Interviewer: The antibody Fv covers a helix and neighbouring loops on UPF0125 protein Lsai_1036, from Legionellaceae.

The target is: MIKVEVVYVPVTKAVVHRALDLKPGATVSDALHASEIYEIHPETRGYSVGIFSKQVSLAHVLKEGDRIEIYRPLILDPKESRRKKANVLSEKNKI

The starting binder is: VH: QVQLKESGPGLVAPSQSLSITCTVSGFSLTDYGVHWVRQPPGKGLEWLGVINDDEDKQYNSALMSRLSINRDNSKSQVFLKLNSLQTDDTAIYYCAREDPWTTLALDYWGQGTLVTVSA VL: DIQMTQSPASLSASVGETVTITCRASENIYDPLAWYQHKQGKSPQLLVYNADDLAEGVPSRFSGSGSGTQFSLKINSLQPEDFGSYYCQHFYGGLHTFGGGTKLEIK

The predicted pose of the binder on its target:
């Protein structure tokens, strides 16, 4: 088992902070589903996520101690912003 | 326009190694996962493995001792290697694209290439 | 490993009928499950992802449902082009196992 966390700061509600035990080889998608974040905060489907201030895909394989951070959109077109972040990952341009 | 195309050897002898190349266009391998799936004659689809957008790999546990997946981003190619072939490795082999940012499903598939393992 | 049991293995139906195909997971996989259509001589085609989201270009007579351990694909008012094989696939736990398939044939 690996230990990971999911963190989300919604606009109007309490911070979500979930600790999870997952099988080795688990992905970001697995953690998001096990945390139940999509059920509690449906708006998070399609939001960008990151680990250690780096945006990652839903298929990203997790490691022991990873902290998944769900980011609220920063611009008016979340789809375009997400595509740009997926194509160009650098500390200057993201998070 | 998204396309994937498999290129394989057709006929291979038992105990040899299989190498198949998936050539992709219309997307970058650094943005998407590429999966390998096969279908033996008269049987269902069998997932073999994936190389994801950040180059992490996962394999079907039944095959992982014989299987490797690699890529060359500059050539837009993904490679499947399966060692120690047996006749029951005869199948149509597909590569397929996963969108790891939205669907996590195999949205585009190659046409498939038949590989026959026969003495 | 998570086992996917797909049923029925084969099914005969007439054009215009409604059919339902099911997949059962050996443990909770939440809702990440896809359905594919595979016609003889062609590549598989994505129909549904996330259990109930219809893929682009797929006719609305297809619908998916379920979560946890039980999932269904429903095809309303079958058309001649719907005959072929159908597969579910999960990806929870970093693995992408397919169900055993359902062959849908003309009655």
């Amino acid at each position: 088992m690996i230990k990971v966390e999911v963190v989300y700061v919604p606009v109007t509600k309490a911070v979500v902070h979930r600790a999870l035990d997952l099988k080795p080889g688990a992905t970001v998608s697995d953690a998001l589903h096990a945390s139940e974040i999509y059920e509690i905060h449906p708006e998070t489907r399609g939001y960008s996520v990151g680990i250690f201030s780096k945006q990652v895909s839903l298929a990203h394989v997790l490691k022991e101690g990873d902290r998944i951070e769900i980011y609220r959109p920063l611009i008016l077109d979340p789809k375009e912003s997400r595509r740009k972040k997926a194509n160009v990952l650098s500390e200057k341009n993201k998070i | 326009q998204v396309q994937l195309k498999e290129s394989g050897p057709g006929l291979v002898a038992p105990s040899q190694s299989l190498s198949i190349t998936c050539t992709v266009s219309g997307f970058s391998l650094t943005d998407y996962g590429v999966h390998w799936v096969r279908q033996p004659p008269g049987k269902g689809l069998e997932w073999l493995g994936v190389i994801n957008d950040d180059e992490d790999k996962q394999y079907n546990s039944a095959l992982m001792s014989r299987l490797s997946i690699n890529r060359d981003n500059s050539k837009s190619q993904v490679f499947l290697k399966l060692n120690s072939l047996q006749t029951d490795d005869t199948a149509i082999y597909y590569c397929a694209r996963e969108d790891p940012w939205t669907t996590l499903a195999l949205d585009y598939w190659g046409q498939g290439t038949l590989v026959t393992v026969s003495a | 490993d998570i086992q996917m049991t797909q049923s029925p293995a084969s099914l005969s139906a007439s054009v215009g009928e409604t059919v339902t195909i099911t997949c059962r997971a050996s443990e909770n996989i939440y809702d990440p499950l896809a359905w594919y259509q595979h016609k003889q001589g062609k590549s598989p085609q994505l129909l549904v992802y996330n259990a109930d989201d219809l893929a682009e270009g797929v006719p609305s007579r297809f619908s998916g449902s379920g979560s946890g351990t039980q999932f269904s694909l429903k095809i309303n008012s079958l058309q001649p082009e719907d005959f072929g094989s159908y597969y579910c696939q999960h990806f929870y736990g970093g693995l992408h196992t397919f169900g055993g398939g359902t062959k849908l044939e003309i009655k």

Designer: Numbering is sequential along each chain. All structures and binding outcomes here are computed, not measured. Each mutant is compared with the baseline, the best design so far.

Interviewer: Heavy-chain L104 rests against target L58 and A59. Is L to F at position 104 a gain-of-affinity edit?

Designer: No, predicted affinity falls sharply. No reliable pose emerges, so the ring may be hard to accommodate in this setting.

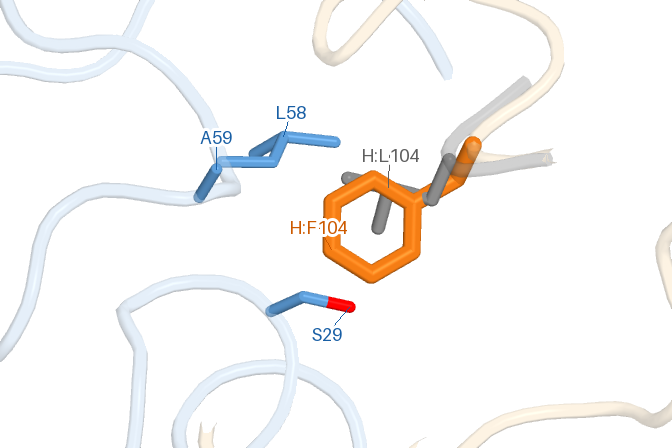
Heavy-chain L to F at position 104 with target S29, L58 and A59; the old side chain is gray, the new orange and the target blue. Only one of the repeated predictions is pictured each time, with dashes for its possible hydrogen bonds; some don't hold up in repeat predictions, and the text doesn't count them.

Interviewer: Heavy-chain D56 touches target V61, and light-chain P32 touches target H33. True or false: D to E at position 56 with P to Y at position 32 boosts affinity.

Designer: False; modelled affinity drops steeply. The tyrosine adds a hydrogen bond to target S29, but the glutamate lets go of V61. The binder shifts, losing contacts with target A34 and D30, which may outweigh the gain.

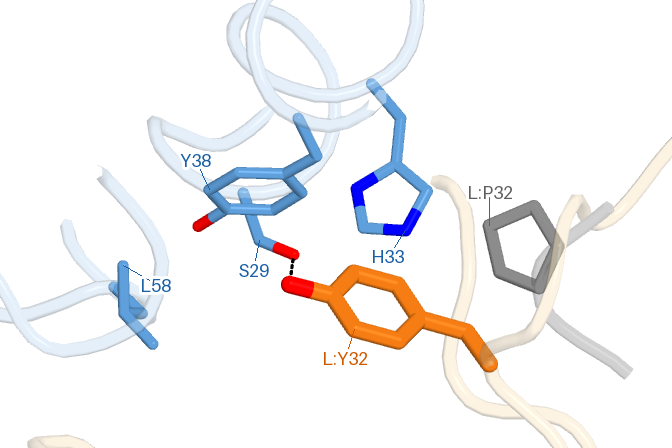
Light-chain P to Y at position 32, with target S29, H33, Y38 and L58.

Interviewer: Light-chain D31 hydrogen-bonds to target H33 and salt-bridges to R45. Where does D to E at position 31 push binding, alongside heavy-chain Y to L at position 32, which lacks steady contact?

Designer: Downward, in the prediction. The longer acid keeps the salt bridge but loses the H33 bond and approaches target E39, suggesting charge repulsion. Contacts with target V61 and D30 also go.

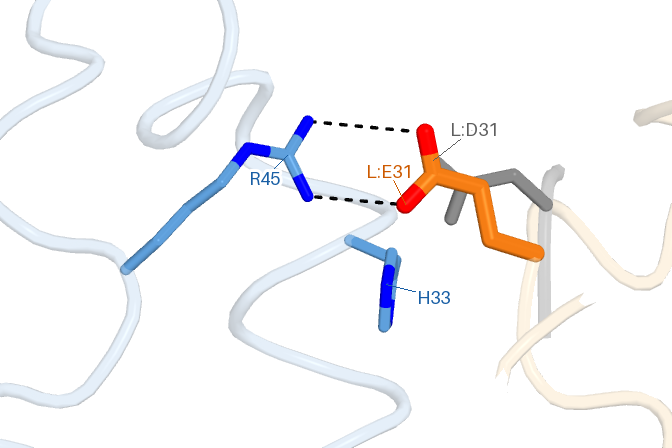
Light-chain D to E at position 31, with target H33 and R45.

Interviewer: Heavy-chain N52 hydrogen-bonds to the backbone of target A59. Does N to I at position 52 gain affinity?

Designer: No, computed affinity is about unchanged. Nonpolar packing on A59 apparently compensates for the bond, though heavy-chain D56 leaves target V61.

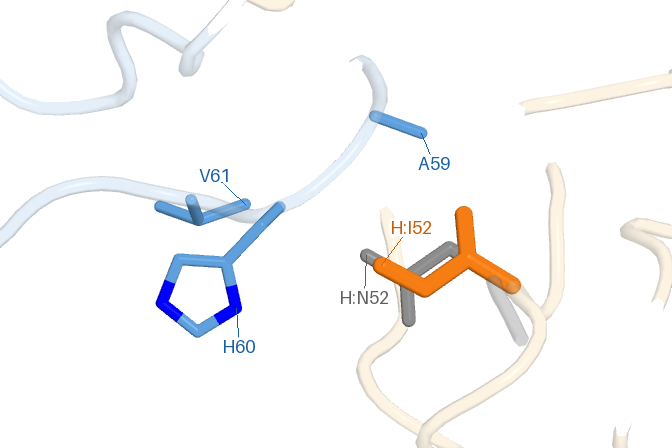
Heavy-chain N to I at position 52, with target A59, H60 and V61.

Interviewer: True or false: heavy-chain L to Y at position 104, against target L58 and A59, raises affinity.

Designer: False; predicted affinity plunges. Again an aromatic ring here leaves the pose uncertain.

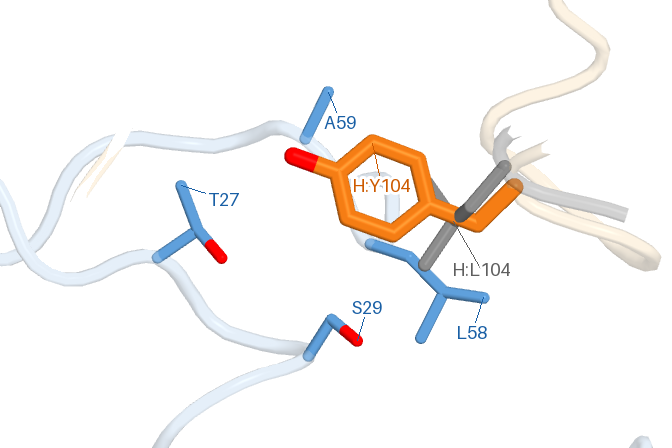
Heavy-chain L to Y at position 104, with target T27, S29, L58 and A59.

Interviewer: Heavy-chain D54 hydrogen-bonds to target H60. Which way does D to E at position 54 push binding?

Designer: Upward, as modelled, making this the baseline. Glutamate keeps the bond and also packs against H60, probably thanks to its extra methylene. The pose shifts, costing light-chain G94 its bond to target D30.

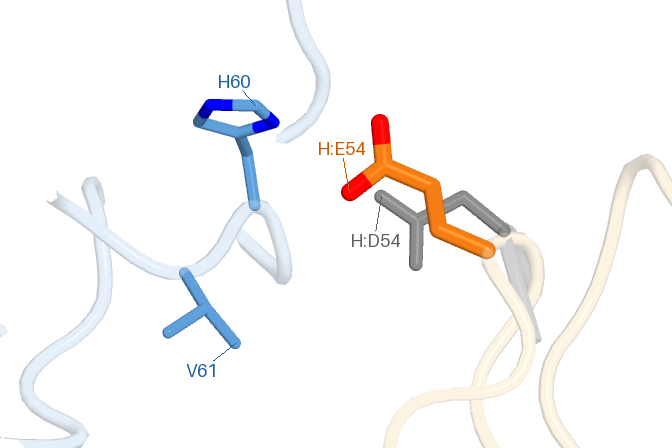
Heavy-chain D to E at position 54, with target H60 and V61.

Interviewer: Heavy-chain P100 touches target S57 and bonds backbone to backbone with L58, while heavy-chain W101 covers target Q55, V56 and S57. Do P to Y at position 100 and W to Q at position 101 gain affinity?

Designer: No, expected affinity falls sharply. The tyrosine touches only target A59, the glutamine holds nothing, and heavy-chain L104 disengages as the binder moves. New contacts elsewhere apparently cannot replace that grip on the loop.

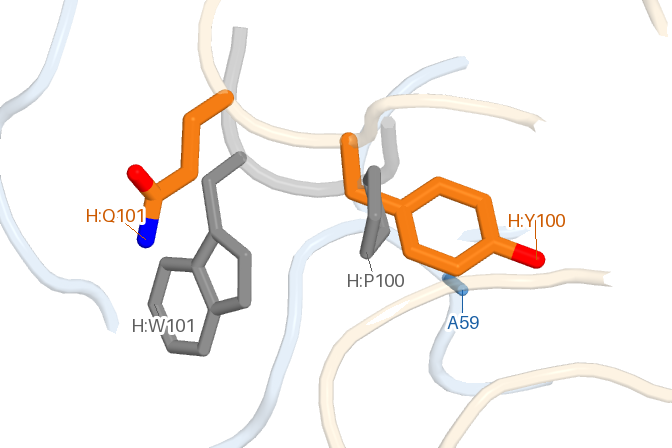
Heavy-chain P to Y at position 100 and W to Q at position 101 near target A59, with the old binder laid onto the new pose.

Interviewer: Heavy-chain G26 has no lasting target contact. True or false: G to M at position 26 boosts affinity.

Designer: False; predicted affinity stays level. Methionine finds no steady partner either.

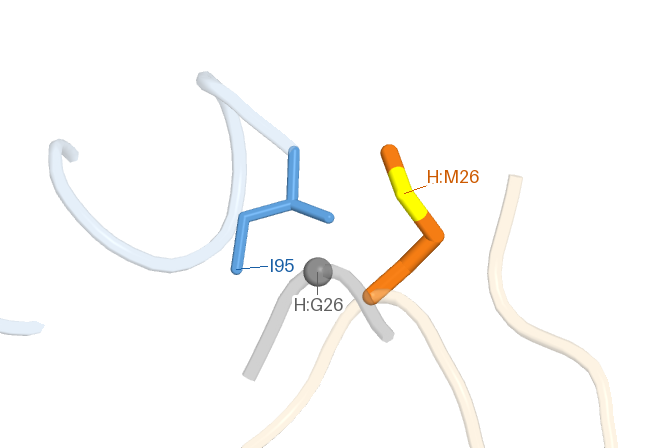
Heavy-chain G to M at position 26, with target I95.

Interviewer: Heavy-chain T102 grazes target L58, and heavy-chain L104 packs against L58 and A59. Where do T to R at position 102 and L to F at position 104 push binding?

Designer: Computed binding stays about put, so the baseline stands. Arginine still only brushes L58, while phenylalanine keeps leucine's partners and adds target S29. The ring can therefore fit, though the contacts don't reveal whether R102 or the inherited E54 permits it.

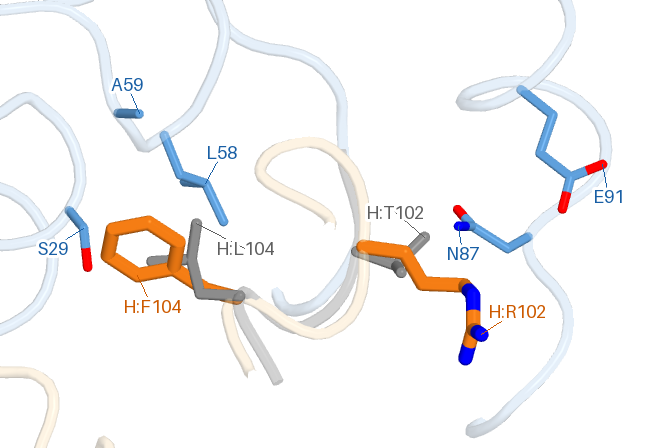
Heavy-chain T to R at position 102 and L to F at position 104, with target S29, L58, A59, N87 and E91.

Interviewer: Heavy-chain D56 touches target V61, and the backbone of light-chain G93 bonds to target D30. Do D to K at position 56 and G to D at position 93 improve affinity?

Designer: No, modelled affinity is much lower. Both contacts survive, and the aspartate even salt-bridges to target K23. The contacts don't explain the loss.

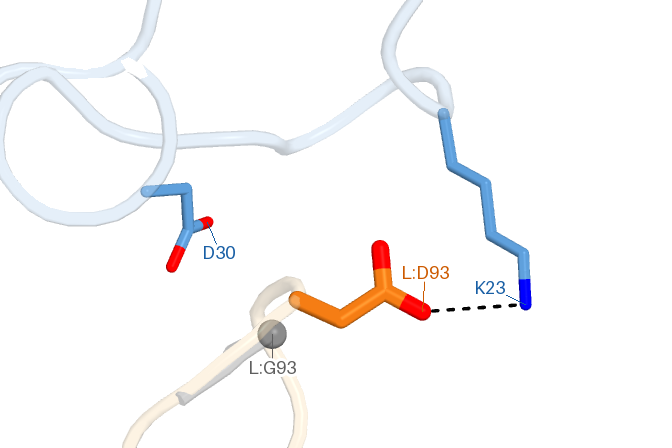
Light-chain G to D at position 93, with target K23 and D30.

Interviewer: Light-chain Y30 lies against target H33 and A34. True or false: Y to M at position 30 increases affinity.

Designer: False; predicted affinity drops heavily. Methionine touches only H33 and the pose shifts, suggesting that a flat ring covers this helix better.

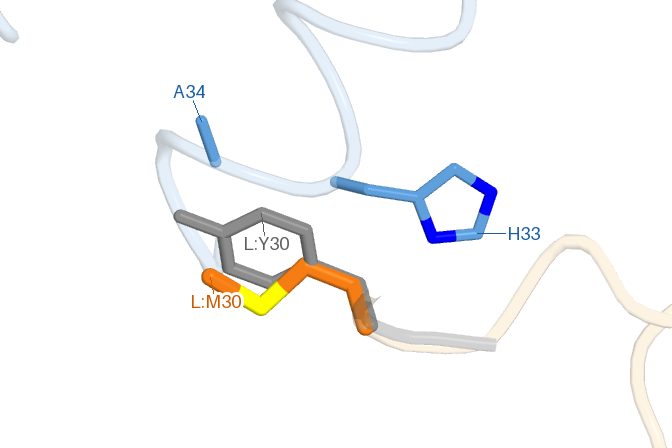
Light-chain Y to M at position 30 near target H33 and A34, with the old binder laid onto the new pose.

Interviewer: Where does binding go with light-chain Y to F at position 30, on that same helix, plus heavy-chain F to K at position 27, which has no steady contact?

Designer: Essentially nowhere, by prediction, and the baseline stays. Phenylalanine keeps target H33 and A34 despite a pose shift, so the ring seems to matter more than the hydroxyl.

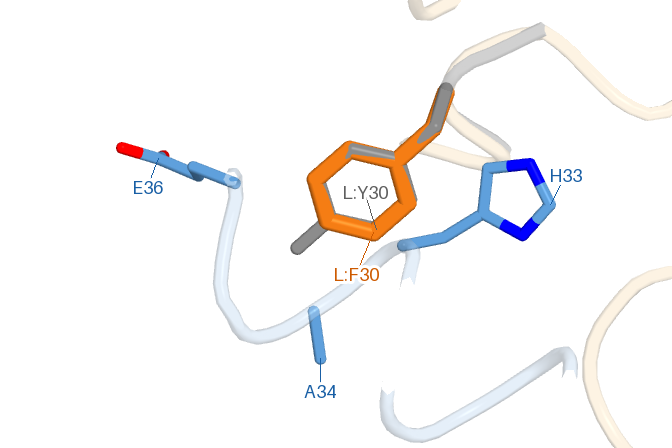
Light-chain Y to F at position 30, with target H33, A34 and E36.

Interviewer: Heavy-chain R97 lacks steady contact, while heavy-chain L104 meets target L58 and A59. Do R to V at position 97 and L to Y at position 104 gain affinity?

Designer: No, computed affinity declines. Tyrosine keeps both partners and reaches target S29, but the binder shifts. Either edit could be responsible.

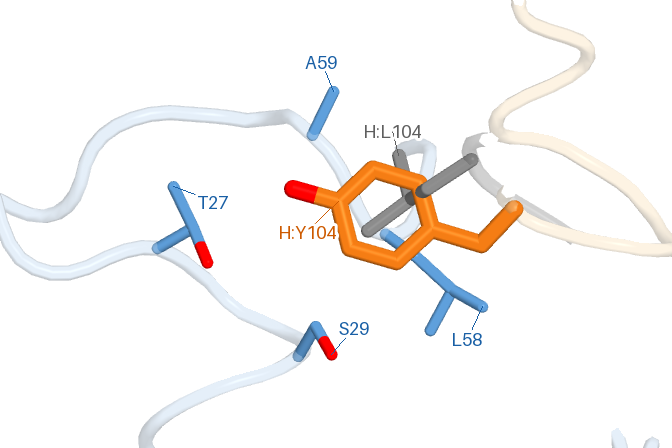
Heavy-chain L to Y at position 104, with target T27, S29, L58 and A59.

Interviewer: Heavy-chain P100 holds target S57 and L58, and light-chain P32 touches target H33. True or false: P to V at position 100 with P to M at position 32 boosts affinity.

Designer: True, predicted affinity rises, and both enter the baseline. The old contacts persist, valine adds target A59, and methionine adds target S29. In the shifted pose, light-chain E27 salt-bridges to target K23. Broader packing probably helps, though neither edit is isolated.

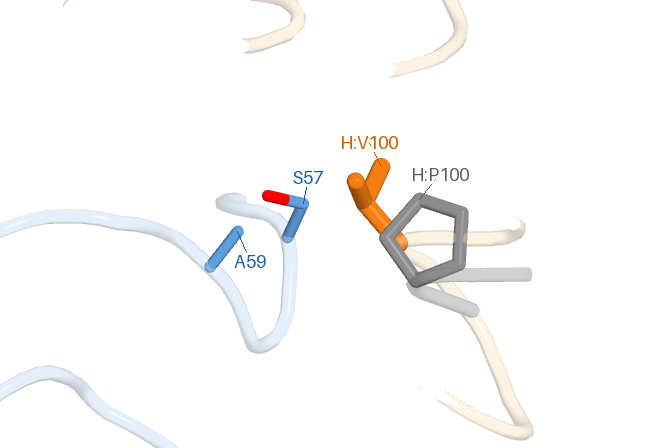
Heavy-chain P to V at position 100, with target S57 and A59.

Interviewer: Heavy-chain L104 spans target L58 and A59, and heavy-chain Y108 has no steady partner. Which way do L to V at position 104 and Y to R at position 108 push binding?

Designer: Downward, as modelled. Valine loses A59, perhaps being too short, and contacts with target Q55 and R45 disappear. The arginine may contribute indirectly.

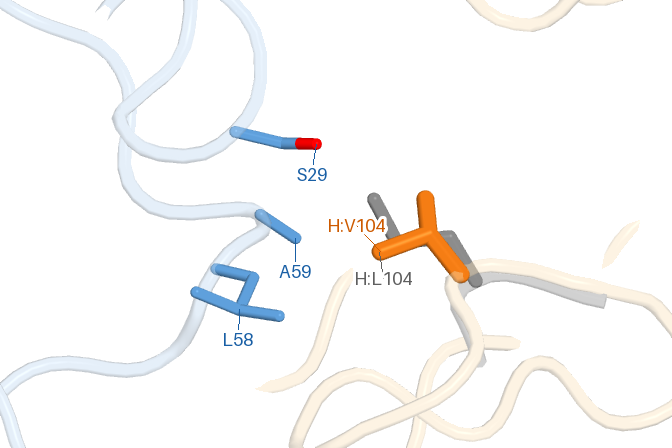
Heavy-chain L to V at position 104, with target S29, L58 and A59.

Interviewer: Light-chain G93 offers just its backbone bond to target D30. Does G to Y at position 93 gain affinity, together with Y to L at position 108, that non-contacting heavy-chain site?

Designer: Yes, predicted affinity improves, and both join the baseline. The pose shifts, and tyrosine keeps the bond, packs against target K23, G25, A26 and D30, and hydrogen-bonds to the K23 backbone. Covering that loop is a plausible cause, though the leucine, still without steady contact, may share the credit.

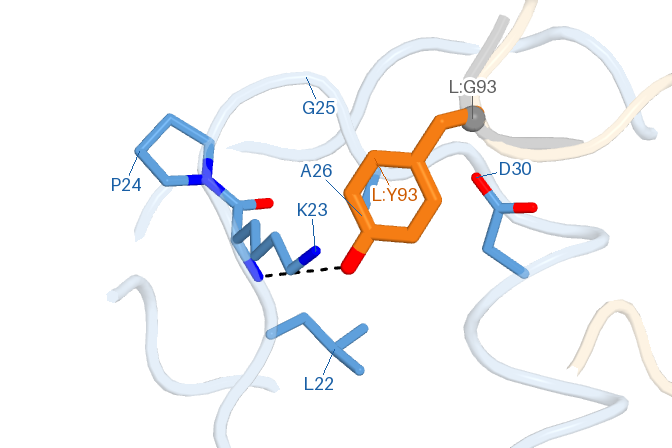
Light-chain G to Y at position 93, with target K23, G25, A26 and D30.

Interviewer: Light-chain M32 packs against target S29 and H33, while light-chain F91 lacks steady contact. True or false: M to R at position 32 with F to L at position 91 raises affinity.

Designer: False; expected affinity goes down. Arginine loses S29 and may suit this spot less than a nonpolar chain, though the leucine could also matter.

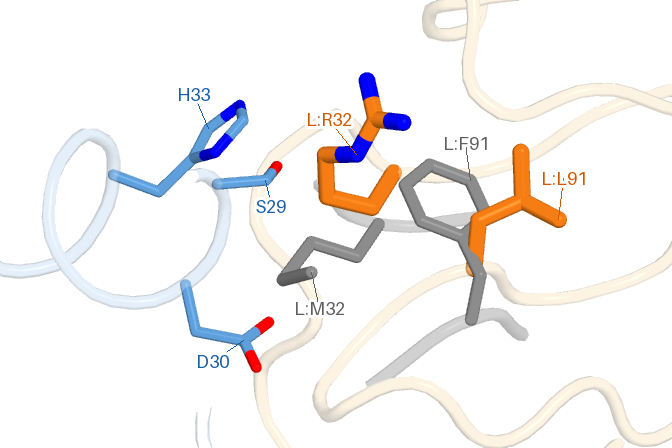
Light-chain M to R at position 32 and F to L at position 91, with target S29, D30 and H33.

Interviewer: Which design is best overall?

Designer: The one with heavy-chain E54, V100 and L108 and light-chain M32 and Y93. It is predicted to bind far better than the start, with a confidently modelled interface.

Its sequence is: VH: QVQLKESGPGLVAPSQSLSITCTVSGFSLTDYGVHWVRQPPGKGLEWLGVINDEEDKQYNSALMSRLSINRDNSKSQVFLKLNSLQTDDTAIYYCAREDVWTTLALDLWGQGTLVTVSA VL: DIQMTQSPASLSASVGETVTITCRASENIYDMLAWYQHKQGKSPQLLVYNADDLAEGVPSRFSGSGSGTQFSLKINSLQPEDFGSYYCQHFYYGLHTFGGGTKLEIK

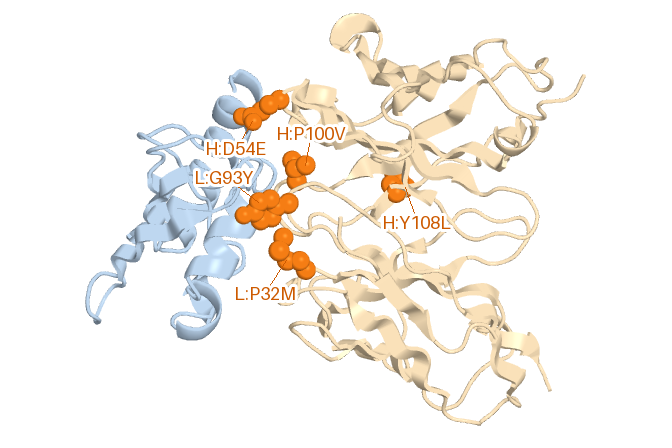
The final complex, with the target pale blue, the binder pale orange and changed side chains as orange spheres.

Interviewer: What does this target want from a binder?

Designer: Along the target loop from Q55 to H60, the predictions favor heavy-chain D53 and E54 for hydrogen bonds, with compact V100, broad W101 and medium-sized L104 for packing. Around the target helix, they favor an aromatic ring at light-chain position 30, a short acid at 31 and nonpolar methionine at 32. Light-chain Y92 and Y93 cover target D30 and the preceding loop, while light-chain E27 pairs with target K23.

They argue against losing the ring at light-chain position 30, and no replacement for heavy-chain L104 brings a gain. From paired edits, they more tentatively discourage replacing heavy-chain D56 or W101, lengthening light-chain D31, or putting charges at light-chain positions 32 and 93.